A tyrosine sits on a strand of the target, the non-heme iron oxygenase ferredoxin subunit from Acuticoccus, amid several glutamates and near a loop carrying proline, leucine and histidine. The binder facing this site is a helical miniprotein of 65 residues. All structures and outcomes here are computed, with no affinity measurements behind them.

Target sequence: MSGTEETTNWVVAASISDIDALEEGMALSVELGGTAIALCPFEGEVYAINDVCSHGAALLSEGYLDGCFIECPLHQGLFDVRDGSPQSAPVTAPVASYRVKVEDGKVLVALPS

Starting binder: RIEEKIKEFYEKQRQKLEKAVENGGNKEDREAFLAELKKLSAEERKLMFKLMRENGFAELLAKLQ

Computed backbone of the complex, before any changes:
């Protein structure tokens, strides 16, 4: 994961209970500082990626999360939620990924400052 | 039973979008489709996305740019 650590800007995105309430295959959409973020549970961890598909026009949180791969509802391209990397045609460009930590039952996302 | 529900949903949505393409439809028709997808449960979306992949639905959606 790549990011700046000059000033860590940890923003509360959700409660862990919000994550636990998700149906299997769902991601949670949140807006943090004008940025749409998809919170994606996988194997007991929570991952954060930009919710806007790299092709634009669609939100990945409105697609389907199969394991660690989220599918765009328009182009059906897959992204690995752990690093935002494209996993299948037609997508070739990644989406941004963000560091996440859980403290006191809150999911915090590191936003660039 | 859920499989039959989603097959019917898929056919209805595909027919709507095909008509929209014929009538010079645009991103607003695409957005209406996405709004209908949001109504589906996770299990329903899984089945719907499978049908969409098997039938080239993304190519149809691309015509609504």
């Amino acid at each position: 994961m790549s990011g700046t650590e000059e000033t860590t800007n940890w923003v509360v995105a959700a409660s862990i209970s919000d994550i636990d309430a998700l149906e299997e295959g769902m991601a949670l959409s949140v807006e943090l500082g004008g940025t749409a973020i998809a919170l994606c549970p996988f194997e007991g961890e929570v991952y954060a990626i930009n919710d806007v598909c790299s092709h634009g026009a669609a939100l990945l949180s409105e697609g389907y999360l199969d394991g660690c791969f989220i599918e765009c509802p328009l182009h059906q391209g897959l992204f690995d939620v752990r690093d935002g990397s494209p996993q299948s045609a037609p997508v070739t460009a990644p989406v941004a990924s963000y560091r996440v930590k859980v403290e006191d039952g809150k999911v915090l996302v590191a936003l660039p400052s | 039973r859920i499989e039959e529900k989603i097959k019917e949903f898929y056919e209805k949505q595909r027919q709507k979008l095909e008509k929209a393409v014929e009538n010079g439809g645009n991103k607003e028709d695409r957005e209406a489709f996405l709004a209908e997808l949001k109504k589906l449960s996770a299990e329903e979306r899984k089945l719907m996305f499978k049908l969409m992949r098997e039938n080239g639905f993304a190519e149809l959606l691309a015509k609504l740019q």

The binder's third helix runs past the target's Tyr64, while its second and fourth helices flank the target's Leu74. Each candidate is made from the best design so far, called the template, and compared with it. Substitutions are always in the binder.

Is Arg45Glu + Met52Trp a good idea or a bad idea for binding?

Prediction: A bad idea; binding drops sharply, and no reliable pose emerges. In the template's third helix, Arg45 touches the target's Met26 and hydrogen-bonds to the backbone of Glu62 and Gly63, while Met52 rests against Gln76. Glutamate cannot donate those bonds and tryptophan may crowd its neighbours, so either could be responsible.

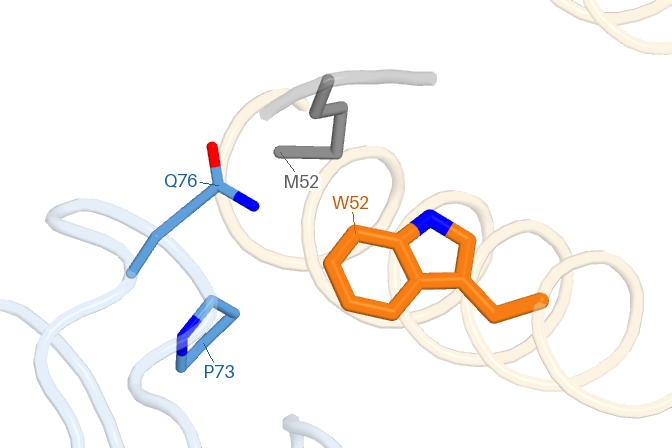
Met52Trp is laid onto the template's pose near the target's Pro73 and Gln76, with the old side chain gray, the new one orange and target residues blue. Only one of the repeated predictions is pictured each time, with dashes for its possible hydrogen bonds; some don't hold up in repeat predictions, and the text doesn't count them.

What is the net effect on binding of Phe49Tyr + Leu61Phe?

Prediction: A net loss, with the binder's placement uncertain. The template's Phe49, in the third helix, nestles among the target's Gly63, Tyr64, Glu71 and Pro73, and Leu61, in the fourth, meets Leu74. Both substitutions add bulk that may fit poorly, but their effects cannot be separated.

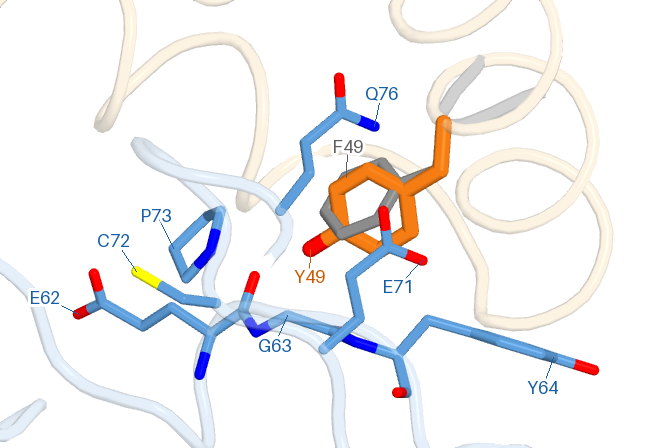
Phe49Tyr is overlaid on the template's pose among the target's Gly63, Tyr64, Glu71 and Pro73.

Does Arg30Phe cost us anything in binding?

Prediction: Yes, binding is lost. Arg30, in the second helix, lies against the target's Leu74. A rigid ring may fit there less readily than a flexible chain, though the candidate yields no dependable pose to confirm this.

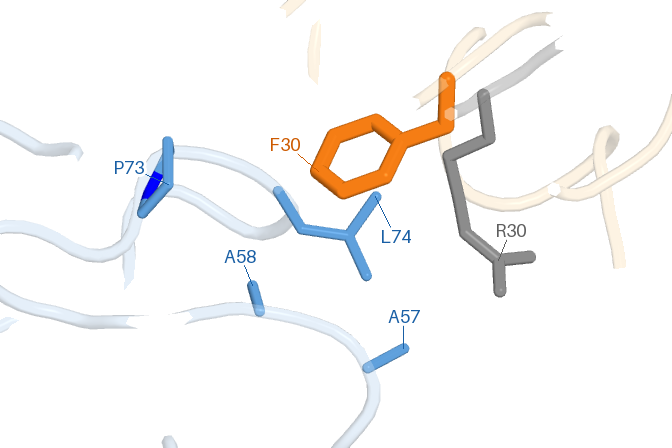
Arg30Phe is shown with the target's Ala57, Ala58, Pro73 and Leu74.

Could you tell me whether Ala42Gly improves on the template's binding?

Prediction: Yes, binding improves. Ala42, early in the third helix, touches the target's Glu23, Gly25 and Met26. Glycine trades that packing for a backbone hydrogen bond to Glu23, and the binder's Arg45 gains one to the backbone of the target's Ser61. Removing the methyl group probably lets the helix settle into a better position. This candidate becomes the template.

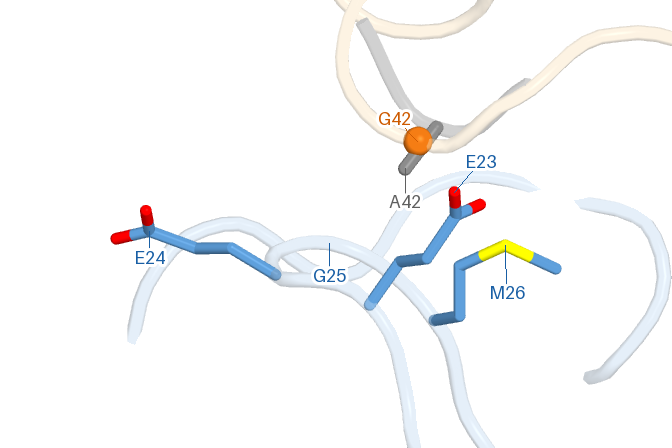
Ala42Gly appears beside the target's Glu23, Glu24, Gly25 and Met26.

I need a binder at least as good as the template. Does Arg45Phe + Lys46Arg clear that bar?

Prediction: No, it falls far short. Phe45 lies against the target's Gly63 and Tyr64 but cannot make arginine's hydrogen bonds to the backbone of Ser61, Glu62 and Gly63. Arg46 touches Tyr64 as lysine does. Elsewhere, the binder's Ser41 gains a hydrogen bond to Glu23 and its Leu37 leaves Pro73. The missing backbone bonds are the likeliest cause.

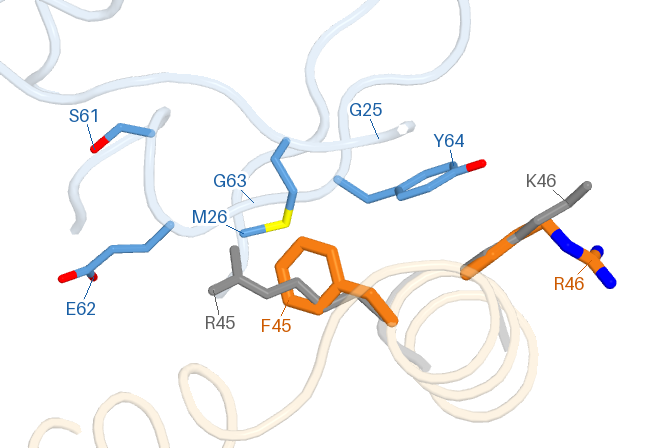
Arg45Phe + Lys46Arg is shown with the target's Ser61, Glu62, Gly63 and Tyr64.

How about Ser41His + Lys46Glu + Phe49Ala: good idea or bad?

Prediction: Bad; binding falls steeply and the pose becomes unreliable. The template's Ser41, in a loop, only grazes the target's Glu23 and Met26, while Lys46 and Phe49 both meet Tyr64. Losing the ring and bringing negative charge to an acidic surface could each hurt, and histidine may contribute too.

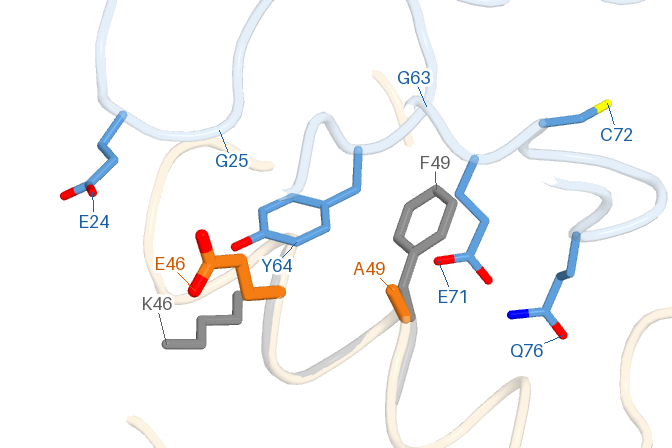
Phe49Ala and Lys46Glu are placed on the template's pose near the target's Gly63, Tyr64 and Glu71.

What is the net effect of altering the template by Lys5Arg + Glu28Ala + Arg30Val?

Prediction: A net gain in binding. Positions 5 and 28, in the first and second helices, have no lasting target contact before or after. Val30 merely brushes the target's Leu74, so arginine's packing there appears dispensable. The contacts do not explain the gain, and all three substitutions enter the template together.

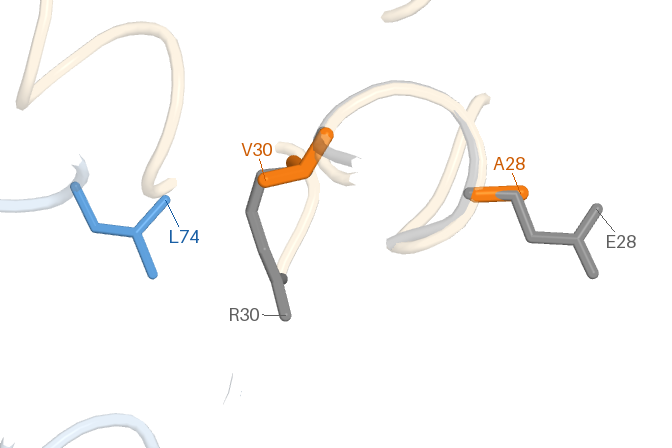
Arg30Val and Glu28Ala are shown with the target's Leu74.

Is there a binding cost to Arg1Ser + Phe57Met?

Prediction: No, it gains binding. Position 1 starts the chain and position 57 sits in the fourth helix, and neither holds a target contact in either design. An effect on the binder's own fold is possible but unproven. Both substitutions are carried forward.

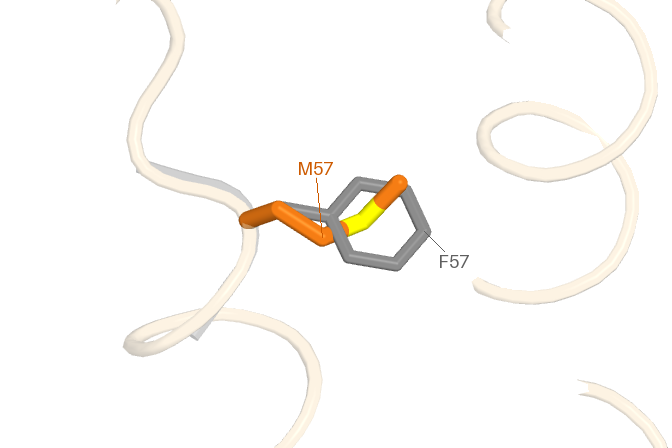
Phe57Met is shown with no target residue close enough to draw.

Compared with the template, does Lys38Arg bind better?

Prediction: No, binding is on a par. From the second helix, either side chain lies against the target's Glu62 and forms a salt bridge with it, so either positive group seems to serve. Packing fades elsewhere, including between the binder's Gln65 and the target's Leu74, without evident cost. The template keeps lysine.

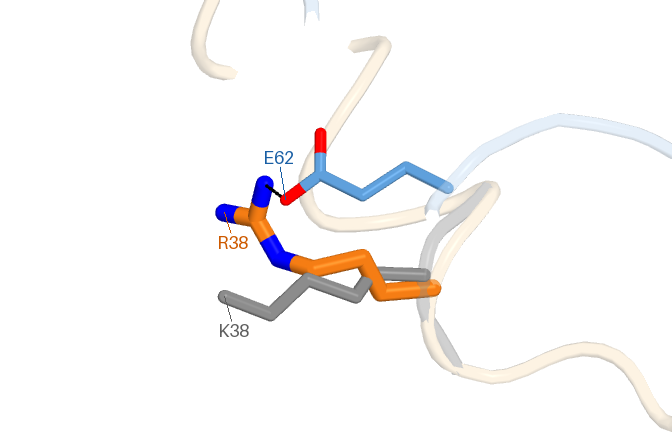
Lys38Arg is shown beside the target's Glu62.

Does Lys19Glu at least reach the template's standard?

Prediction: Yes, it matches it. Position 19, in the first helix, stays off the interface with either charge, which probably explains the tolerance. The binder's Gln65 again leaves the target's Leu74, and the template is unchanged.

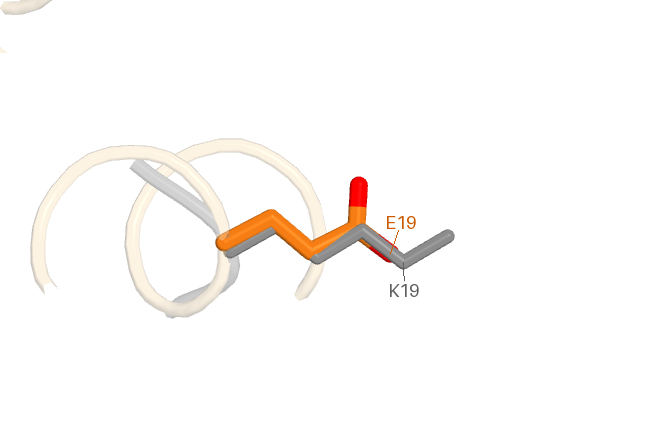
Lys19Glu is shown with no target residue within drawing range.

Good idea or bad idea: Phe49Leu?

Prediction: Bad idea; binding drops. Leucine keeps the packing with the target's Gly63, Tyr64 and Glu71 and the backbone hydrogen bond to Gln76, but no longer reaches Pro73. New contacts from the binder's Val30 and Leu34 around Leu74 do not compensate. The broad ring apparently spans this patch better than a smaller hydrophobic group.

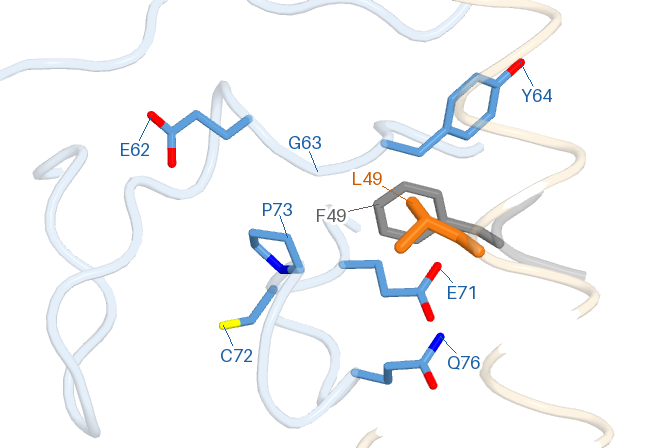
Phe49Leu is shown among the target's Gly63, Tyr64, Glu71, Pro73 and Gln76.

What does Tyr10Phe + Gln15Arg + Lys38Arg do to binding overall?

Prediction: No net effect. Positions 10 and 15, in the first helix, remain clear of the target, and Arg38 preserves the salt bridge to the target's Glu62. Packing gained and lost elsewhere brings no advantage, so the template stands.

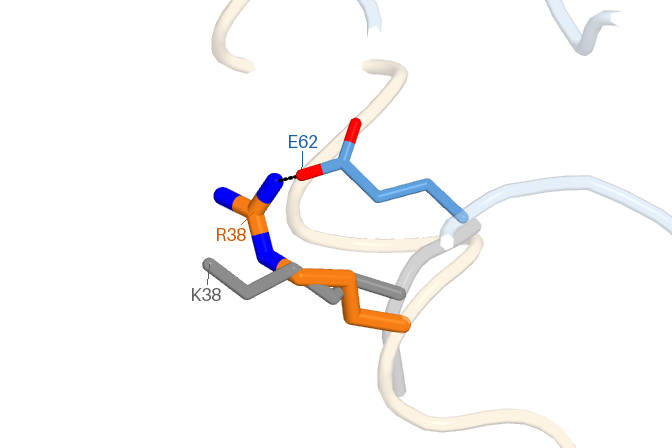
Lys38Arg, from this combination, is shown with the target's Glu62.

Do we give up any binding with Lys46Arg?

Prediction: No cost; binding holds, and the template stays. Both long, positive side chains lie against the target's Tyr64. This suggests that Arg45Phe drove the large loss when the two were paired on an earlier template.

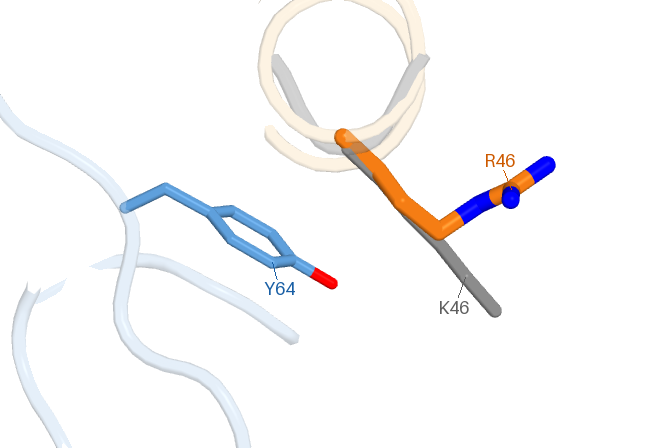
Lys46Arg is shown next to the target's Tyr64.

Would you say Leu34Gln + Lys38Ala improves binding?

Prediction: No, binding declines. Leu34, in the second helix, presses on the target's Pro73, whereas polar glutamine only skims Ala57, Ala58 and Leu74. Ala38 still touches Glu62 but cannot form the salt bridge. Either the hydrophobic contact or the charge pair could account for the loss, as could both.

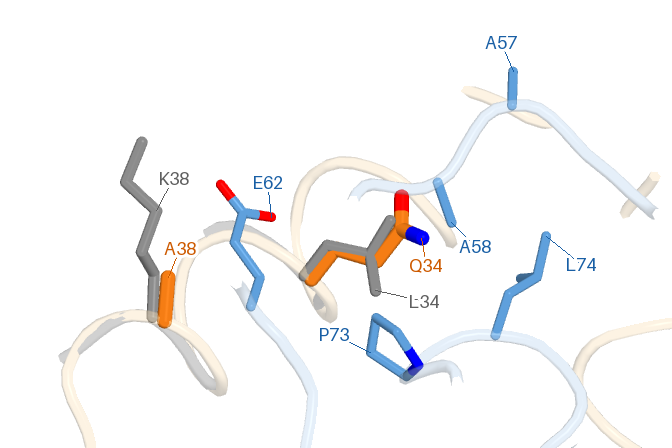
Leu34Gln + Lys38Ala is shown with the target's Ala57, Ala58, Glu62, Pro73 and Leu74.

Is Arg45Leu at least as good as the template?

Prediction: No, it falls short. Leucine retains contact with the target's Tyr64 but gives up the hydrogen bonds to the backbone of Ser61, Glu62 and Gly63. The binder's Ser41 picks up a bond to Glu23, and Val30 and Leu34 meet Leu74, yet this is not enough. As with phenylalanine, hydrophobic packing seems a poor replacement for arginine's hydrogen-bond donors.

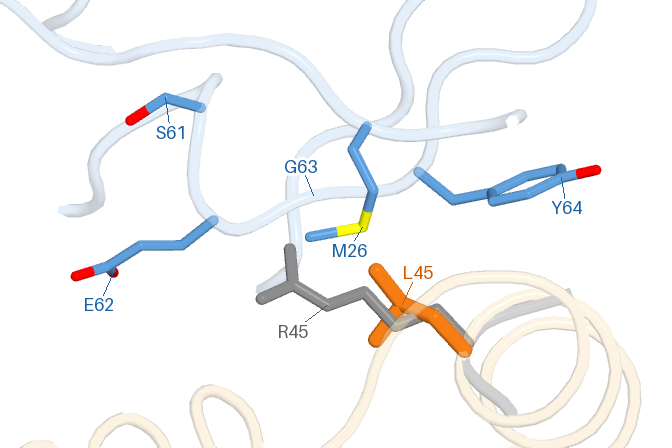
Arg45Leu is shown with the target's Met26, Ser61, Glu62, Gly63 and Tyr64.

And Lys12Glu + Lys27Glu + Lys38Arg, good or bad for binding?

Prediction: Neither, really; binding holds steady. The charge reversals, in the first and second helices, lie away from the target. Arg38 maintains the salt bridge with the target's Glu62, and the binder's Leu34 adds a contact with Ala58. None of these substitutions is adopted.

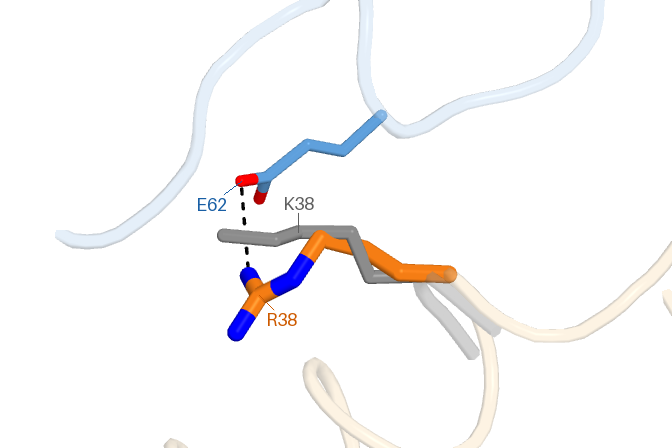
Lys38Arg, as modelled in this candidate, appears with the target's Glu62.

Where does Glu43Ile leave binding on balance?

Prediction: At a net loss. Glu43, in the third helix, has only a fleeting contact with the target's Glu24, and isoleucine has no persistent one. That hardly explains the result. Glutamate often stabilizes the start of a helix, so the cost may lie within the binder.

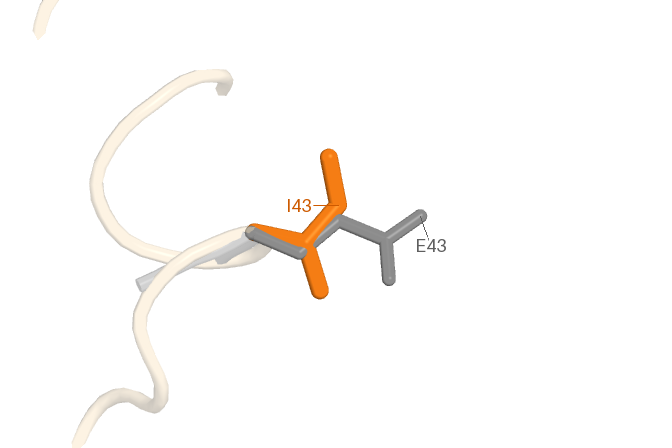
Glu43Ile is shown with no target residue near enough to include.

Does Leu61Phe + Gln65Phe cost any binding?

Prediction: Yes, binding is lost. Both positions, in the fourth helix and at the chain's end, still touch the target's Leu74, and Phe65 also reaches Ala57. The binder's Val30 and Leu34 join in on Leu74. Despite the added packing, the rings may fit awkwardly, though neither can be blamed alone.

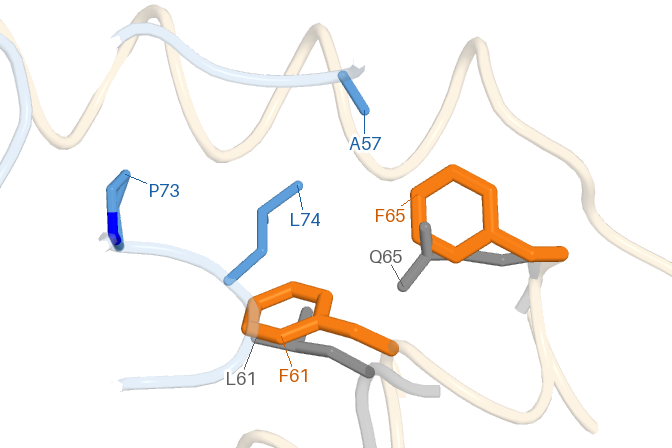
Leu61Phe + Gln65Phe is shown around the target's Ala57, Pro73 and Leu74.

Could you tell me whether Phe49Asn binds better than the template?

Prediction: No, binding declines greatly. Asparagine hydrogen-bonds to the target's Glu71 and keeps the backbone bond to Gln76, but the ring's packing on Gly63, Tyr64, Glu71 and Pro73 disappears. The binder's Met52 and Arg53 also lose packing on Gln76 and Glu71, respectively. A new polar bond apparently cannot replace that broad nonpolar surface.

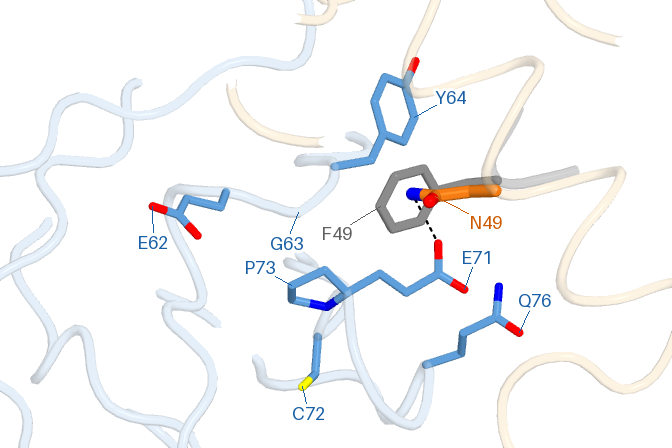
Phe49Asn is shown among the target's Gly63, Tyr64, Glu71, Pro73 and Gln76.

The best design overall carries Arg1Ser + Lys5Arg + Glu28Ala + Arg30Val + Ala42Gly + Phe57Met. It is predicted to bind far better than the starting binder, and its interface is modelled with confidence.

Final binder: SIEERIKEFYEKQRQKLEKAVENGGNKADVEAFLAELKKLSGEERKLMFKLMRENGMAELLAKLQ

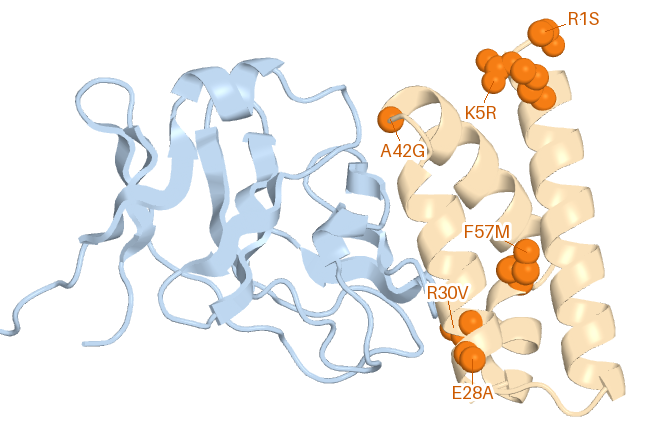
The final complex shows the target in pale blue and the binder in pale orange, with side chains that differ from the start as orange spheres.

What does this target want from a binder?

The predictions favor an interface centred on the binder's third helix. Gly42 offers its backbone to the target's Glu23, Arg45 hydrogen-bonds to the backbone from Ser61 to Gly63, and Phe49 spans Gly63, Tyr64, Glu71 and Pro73. Lysine and arginine serve equally at position 38, pairing with Glu62, and at position 46, against Tyr64.

Around these, the favored design keeps the binder's Leu34 on the target's Pro73 and Leu61 on Leu74. Its Arg53 bridges to Glu71, Met52 meets Gln76 and Ala58 meets His75, though none of these is tested alone.

The predictions argue against hydrophobic replacements for Arg45, smaller side chains in place of Phe49, isoleucine at position 43, and added aromatic rings around the target's Leu74. They tolerate charge reversals at the binder's positions 12, 19 and 27, away from the interface.